Interviewer: A methionine stands out among the glutamates and glutamines of this site on the manganese transport regulator from Bacillota.

The target sequence is: MSPSLEDYLEAVLEIADEGGARTTDVAERLGVSKASVNQAMGILADHGLVERERYGPVFLTENGMALAQAVQRRHQTIKAFLMTVLGVDEEVAEKDACQIEHVISKDTMNRIIEYMERRQGE

The starting minibinder, 70 residues long, is: SLPERRRRIAVNRAQHLALQRMKLAVLLGDEARVDAYFNAVDAKYPDGPGMDEFRRDYDRLKAQLERARQ

The two are predicted to dock like this:
């Protein structure tokens, strides 16, 4: 499956330190072309989620950070479920968490999240 | 200013990523990783925005880990 805009935003969160995220690093992380990254960054910028100077690194805005955090929390909750409840190896769980987010119903996702929040004392 | 906002976001990012990794490490019973993830952020941004709350989050996770071992 090709990456969603949320996948691009999460990748920027994972990569962007004080110097921002380079499009080459995002492309490598997501397994897509630099052209695809530039297109996705344009859409994210139009929504006020990222910013960049032309050909420069990509930075999260405050709104982009908030949304990226929510997406990443959901991803990590699913990964933790796969690893700690089902015993899936971490590398496999990382890839499977990404796939699961795209294909299961919102209700199923919410039930996983609720289960893990109770387990983590949240 | 733009540099100040970008630094604040970068500190928040580091705290967020570390907390997610620490939460998983707590569930796995891996105290050394909990400490390592915390220390990396605390050393890099000791006076960064939100560090008081980040330190309280760490204390809570350490207490959770200790309870699970008993």
């Amino acid at each position: 499956m090709s990456p969603s805009l949320e996948d691009y935003l999460e990748a920027v969160l994972e990569i962007a330190d004080e110097g921002g995220a380079r499009t080459t690093d995002v492309a490598e992380r997501l397994g897509v072309s630099k052209a695809s990254v530039n297109q996705a960054m344009g859409i994210l910028a139009d929504h006020g989620l990222v910013e960049r100077e032309r050909y420069g690194p990509v930075f999260l805005t405050e709104n982009g950070m908030a949304l990226a955090q929510a997406v990443q929390r959901r991803h990590q909750t699913i990964k933790a479920f796969l690893m700690t409840v089902l015993g899936v190896d971490e590398e496999v769980a990382e890839k499977d968490a990404c796939q699961i987010e795209h294909v299961i119903s919102k209700d199923t996702m919410n039930r996983i999240i609720e289960y893990m929040e109770r387990r983590q004392g949240e | 200013s733009l540099p100040e906002r970008r630094r604040r976001i970068a500190v928040n990012r580091a705290q967020h990523l570390a907390l997610q990794r620490m939460k998983l490490a707590v569930l796995l019973g891996d105290e050394a990783r909990v400490d390592a993830y915390f220390n990396a952020v605390d050393a890099k941004y000791p006076d960064g925005p939100g560090m008081d709350e980040f330190r309280r989050d760490y204390d809570r996770l350490k207490a959770q880990l200790e309870r699970a071992r008993q």

How do they meet?

Designer: Every structure here is modelled, and every effect on binding is computed rather than measured. The binder's first helix lies along the site, with Ile9 and Arg13 against that methionine, target Met65. Arginines near its start pair with target Glu51 and Glu62, while leucines at its far end settle around target Met83.

Interviewer: The first step is Leu17Tyr, midway along that helix. What happens?

Designer: Predicted binding is reduced. Binder Leu17 rests against target Leu13, whereas the tyrosine variant cannot be placed reliably. Its larger, hydroxyl-tipped ring may not fit there, and leucine stays.

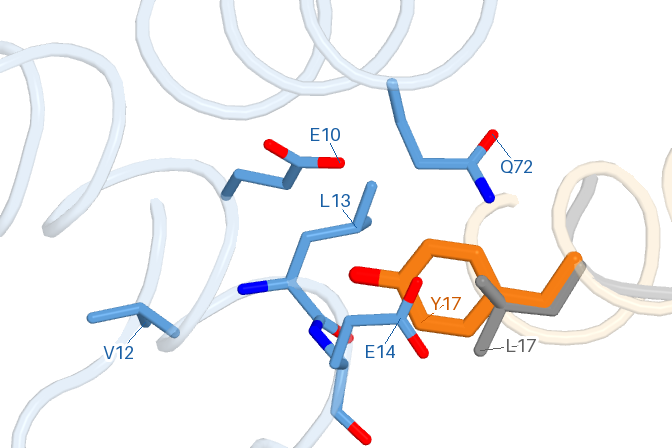
Leu17Tyr is laid onto the earlier pose, with the old side chain gray, the new one orange, and target residues including Leu13, Glu14 and Gln72 blue. Here and below, any dashes link polar atoms that lie close in one sampled model; some don't hold up in repeat predictions, and the text doesn't count them.

Interviewer: What about Arg7Glu, near the start of the helix?

Designer: It is expected to hurt badly. Binder Arg7 only grazes target Glu18, yet glutamate leaves the binding pose uncertain. Reversing the charge beside an acidic surface plausibly causes repulsion, so arginine remains.

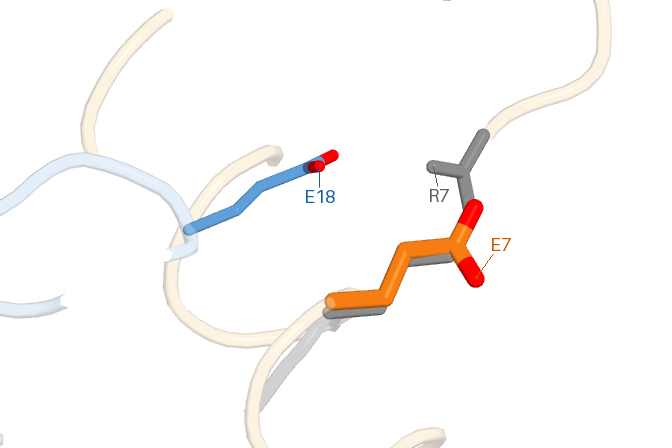
Arg7Glu is overlaid on the earlier pose beside target Glu18.

Interviewer: And next door, Arg6Trp?

Designer: Predicted binding is essentially unchanged. Arginine forms a salt bridge with target Glu51 and leans on Phe59. Tryptophan lies against both and against target Leu60, while binder Leu2 gains contact with target Glu18. Added packing may offset the lost charge pair, but the swap is not kept.

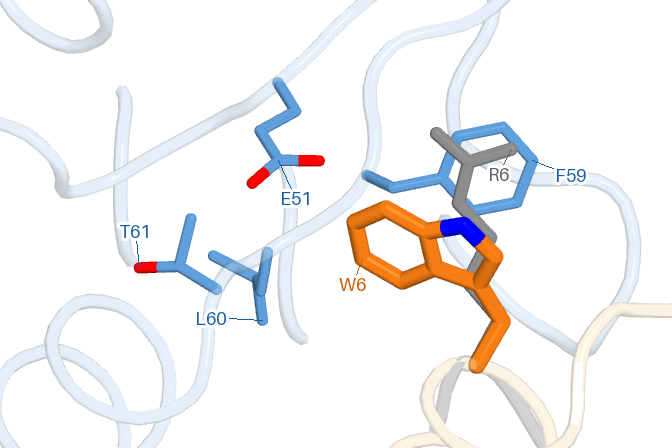
Arg6Trp is shown with target Glu51, Phe59, Leu60 and Thr61.

Interviewer: How does Ile9Leu fare, a turn further along?

Designer: It improves predicted binding and becomes the best design so far. Isoleucine touches target Leu60, Thr61, Glu62 and Met65, while leucine keeps only Glu62 and Met65, so the contacts don't explain the gain. Leucine's greater preference for helices may contribute.

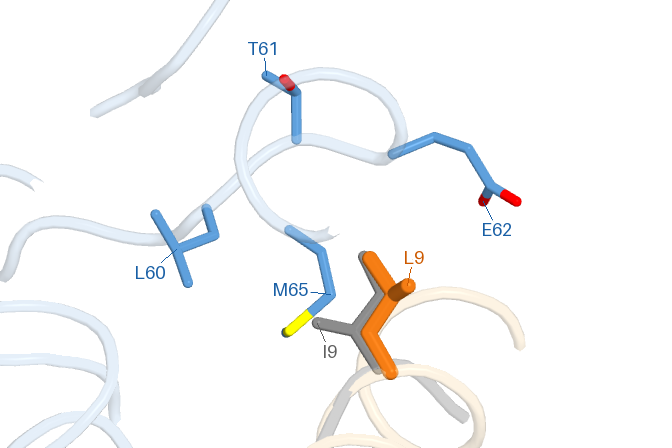
Ile9Leu is shown with target Leu60, Thr61, Glu62 and Met65.

Interviewer: With that leucine in place, what does Arg7Glu do?

Designer: Predicted binding is again sharply reduced. Arginine's light touch on target Glu18 gives way to a complex with no dependable pose, consistent with the same repulsion. Binder Arg7 stays.

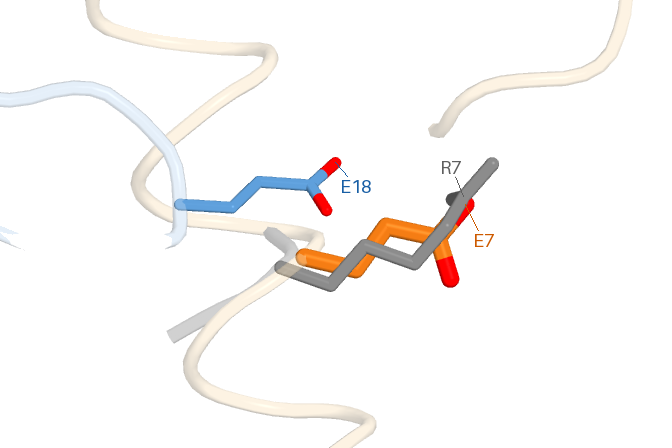
Arg7Glu is superimposed on the earlier pose near target Glu18.

Interviewer: What about Ala10Gln, also in the first helix?

Designer: That is expected to hurt greatly, and alanine is retained. Its methyl group sits against target Glu18, and with glutamine no convincing arrangement emerges. The helix probably passes too close to this target loop for a long side chain.

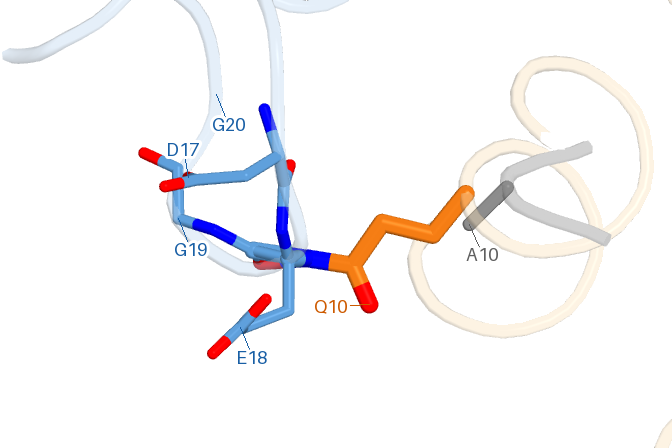
Ala10Gln appears beside target Asp17, Glu18, Gly19 and Gly20.

Interviewer: And Leu9Gln?

Designer: Predicted binding falls steeply, so leucine stays. It nestles against target Glu62 and Met65, while the glutamine variant has no reliable placement. Since isoleucine also packs here, the position seems to need a hydrophobic side chain.

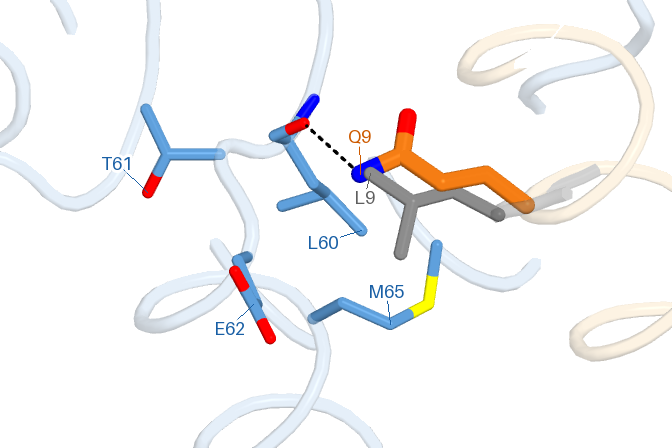
Leu9Gln appears with target Leu60, Thr61, Glu62 and Met65.

Interviewer: What comes of Arg6Val?

Designer: It makes little difference to predicted binding and is not carried forward. Valine gives up target Glu51 and Phe59 and merely brushes Glu18. Elsewhere, binder Leu24 picks up target Lys79, and binder His16 loses target Arg73. Together with the tryptophan result, this suggests the salt bridge here is dispensable.

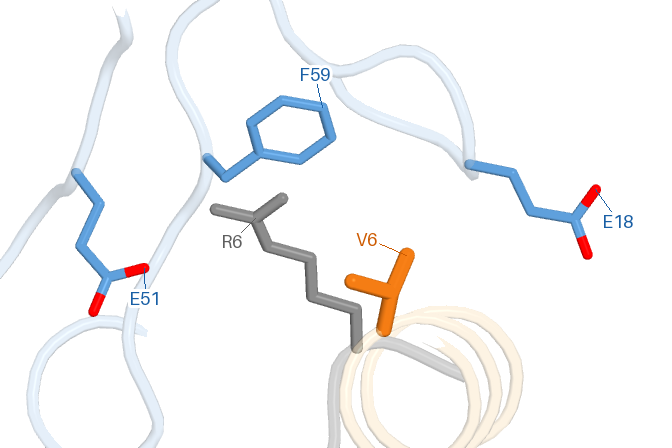
Arg6Val is drawn with target Glu18, Glu51 and Phe59.

Interviewer: In the middle of the helix, what does His16Phe do?

Designer: Predicted binding is greatly improved, making this the best design so far. Histidine touches target Gln69 and Arg73 and hydrogen-bonds to Gln72. Phenylalanine loses that bond but packs against all of them and reaches target Leu13. Binder Leu24 also gains target Lys79, while binder Gln20 leaves target Arg73. A nonpolar ring probably suits the surface formed by the leucine and the carbon stems of those polar side chains.

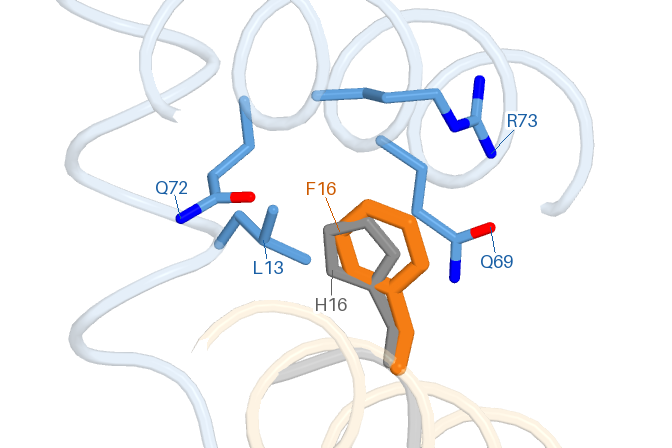
His16Phe is shown among target Leu13, Gln69, Gln72 and Arg73.

Interviewer: And Arg21Asn, further down the same helix?

Designer: It is expected to help, and it joins the best design so far. Binder Arg21 pairs with target Glu14 in the starting design, but by this step only skims target Gln76. Asparagine hydrogen-bonds to that glutamine, perhaps because its shorter reach matches the gap. The gain comes despite binder Arg33 approaching the similarly charged target Lys79.

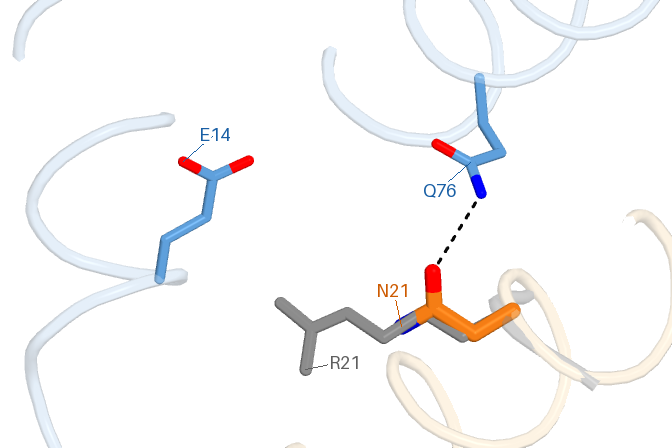
Arg21Asn is shown with target Glu14 and Gln76.

Interviewer: What happens with Phe16Val?

Designer: There is a large reduction in predicted binding. Of the ring's target partners, valine keeps only Gln69, losing Leu13, Gln72 and Arg73, although binder Gln20 regains the last of these. Hydrophobicity alone seems insufficient without the size to span this surface. Phenylalanine stays.

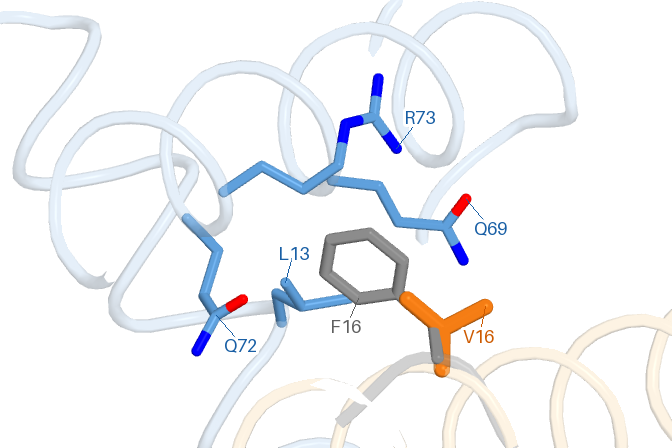
Phe16Val appears among target Leu13, Gln69, Gln72 and Arg73.

Interviewer: How about Gln20Asp, one turn along?

Designer: It is expected to hurt, so glutamine remains. Both side chains lie against target Gln76, and aspartate even adds a hydrogen bond to it. Binder Arg33 moves away from target Lys79, but binder Leu17 loses target Gln72. That lost packing, or the cost of partly burying a charge, may outweigh the new bond.

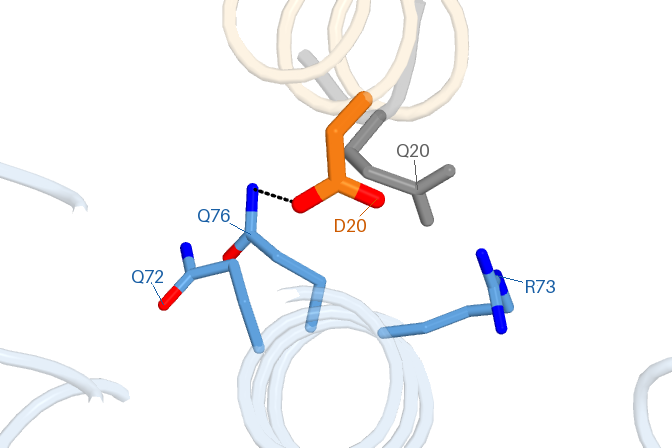
Gln20Asp is drawn with target Gln72, Arg73 and Gln76.

Interviewer: What does Arg67Phe do in the binder's third helix?

Designer: It reduces predicted binding and is dropped. Neither residue makes lasting contact with the target, so the interface offers no explanation.

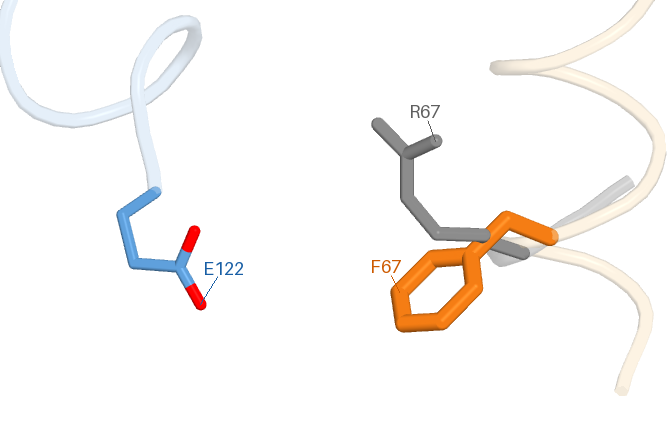
Arg67Phe is shown with target Glu122.

Interviewer: Back in the first helix, what about Arg13Gln?

Designer: Predicted binding is reduced. Binder Arg13 hydrogen-bonds to the backbone of target Leu13, Glu14 and Ala16, and presses against target Leu13, Ala16 and Met65. Glutamine loses the Glu14 bond and the Ala16 packing. Binder Leu9 also leaves target Met65, binder Leu27 leaves target Thr84, and binder Arg33 draws away from target Lys79. Arginine stays, probably because its long, positive side chain better caps the carbonyls at the end of a target helix.

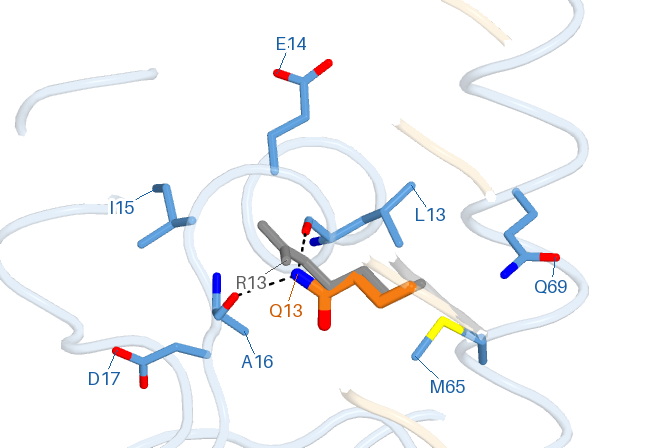
Arg13Gln appears with target residues including Leu13, Glu14, Ala16 and Met65.

Interviewer: And Arg13Ile?

Designer: That swap is expected to hurt severely and is discarded. No trustworthy pose replaces the arginine's network. Isoleucine's side chain cannot donate hydrogen bonds to the target backbone, which may explain why the loss is larger than with glutamine.

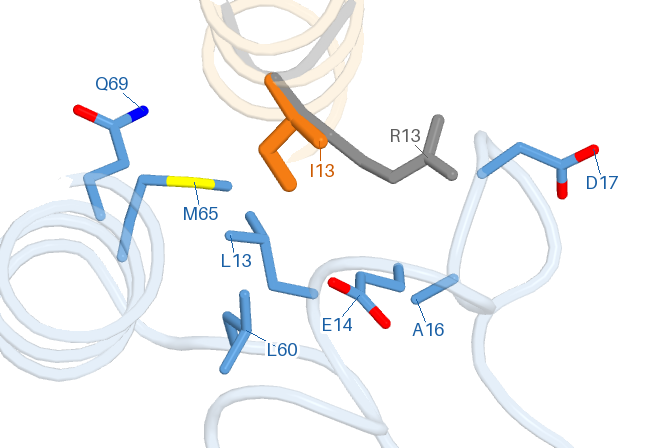
Arg13Ile is laid onto the earlier pose near target Leu13, Glu14, Ala16 and Met65.

Interviewer: What about Lys23Arg, toward the far end of that helix?

Designer: Predicted binding stays about level, and lysine is retained. It scarcely reaches target Gln120, while arginine sits near the positive target Arg73. Neither appears to add much.

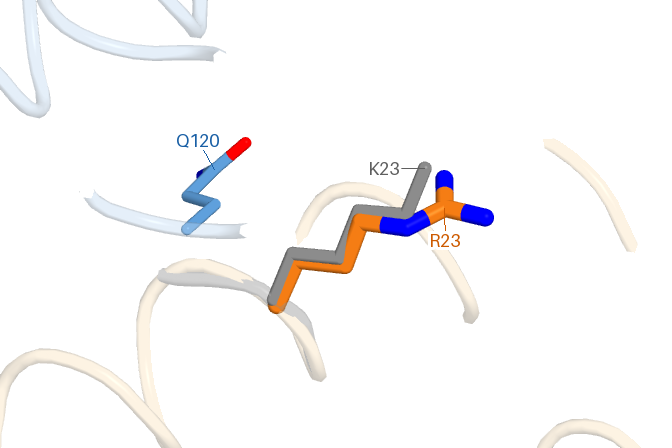
Lys23Arg is shown with target Gln120.

Interviewer: Which design is best overall?

Designer: Ile9Leu/His16Phe/Arg21Asn, whose predicted binding is greatly improved over the start and whose interface is modelled with confidence.

Its sequence is: SLPERRRRLAVNRAQFLALQNMKLAVLLGDEARVDAYFNAVDAKYPDGPGMDEFRRDYDRLKAQLERARQ

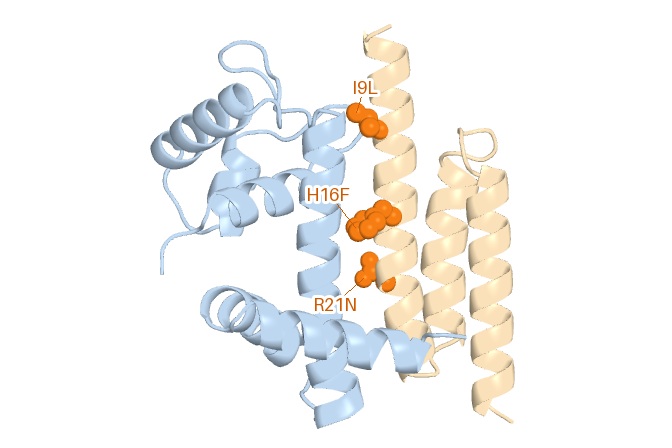
The final complex has the target pale blue, the binder pale orange and the Ile9Leu/His16Phe/Arg21Asn side chains as orange spheres.

Interviewer: So what does this target want from a binder?

Designer: The predictions favor one long helix with a well-packed centre: leucine at binder position 9 against target Met65, phenylalanine at 16 spanning target Leu13, Gln69, Gln72 and Arg73, and leucine at 17 beside it. They favor arginine at 13 to bond with the target backbone, and neutral amides at 20 and 21 facing target Gln76. Near target Glu18, they prefer a small alanine at 10 and arginine at 7, which forms a salt bridge with it in the final model. Binder Leu24, Leu27 and Leu28 cover the patch around target Met83, though no swap tests them, and binder positions 6 and 23 tolerate the changes tried.

In the binder, the predictions argue against negative charge at 7 or 20, a polar residue at 9, extra bulk at 10 or 17, a small side chain at 16, and weaker hydrogen bonding at 13. They also disfavor phenylalanine at 67, away from the interface.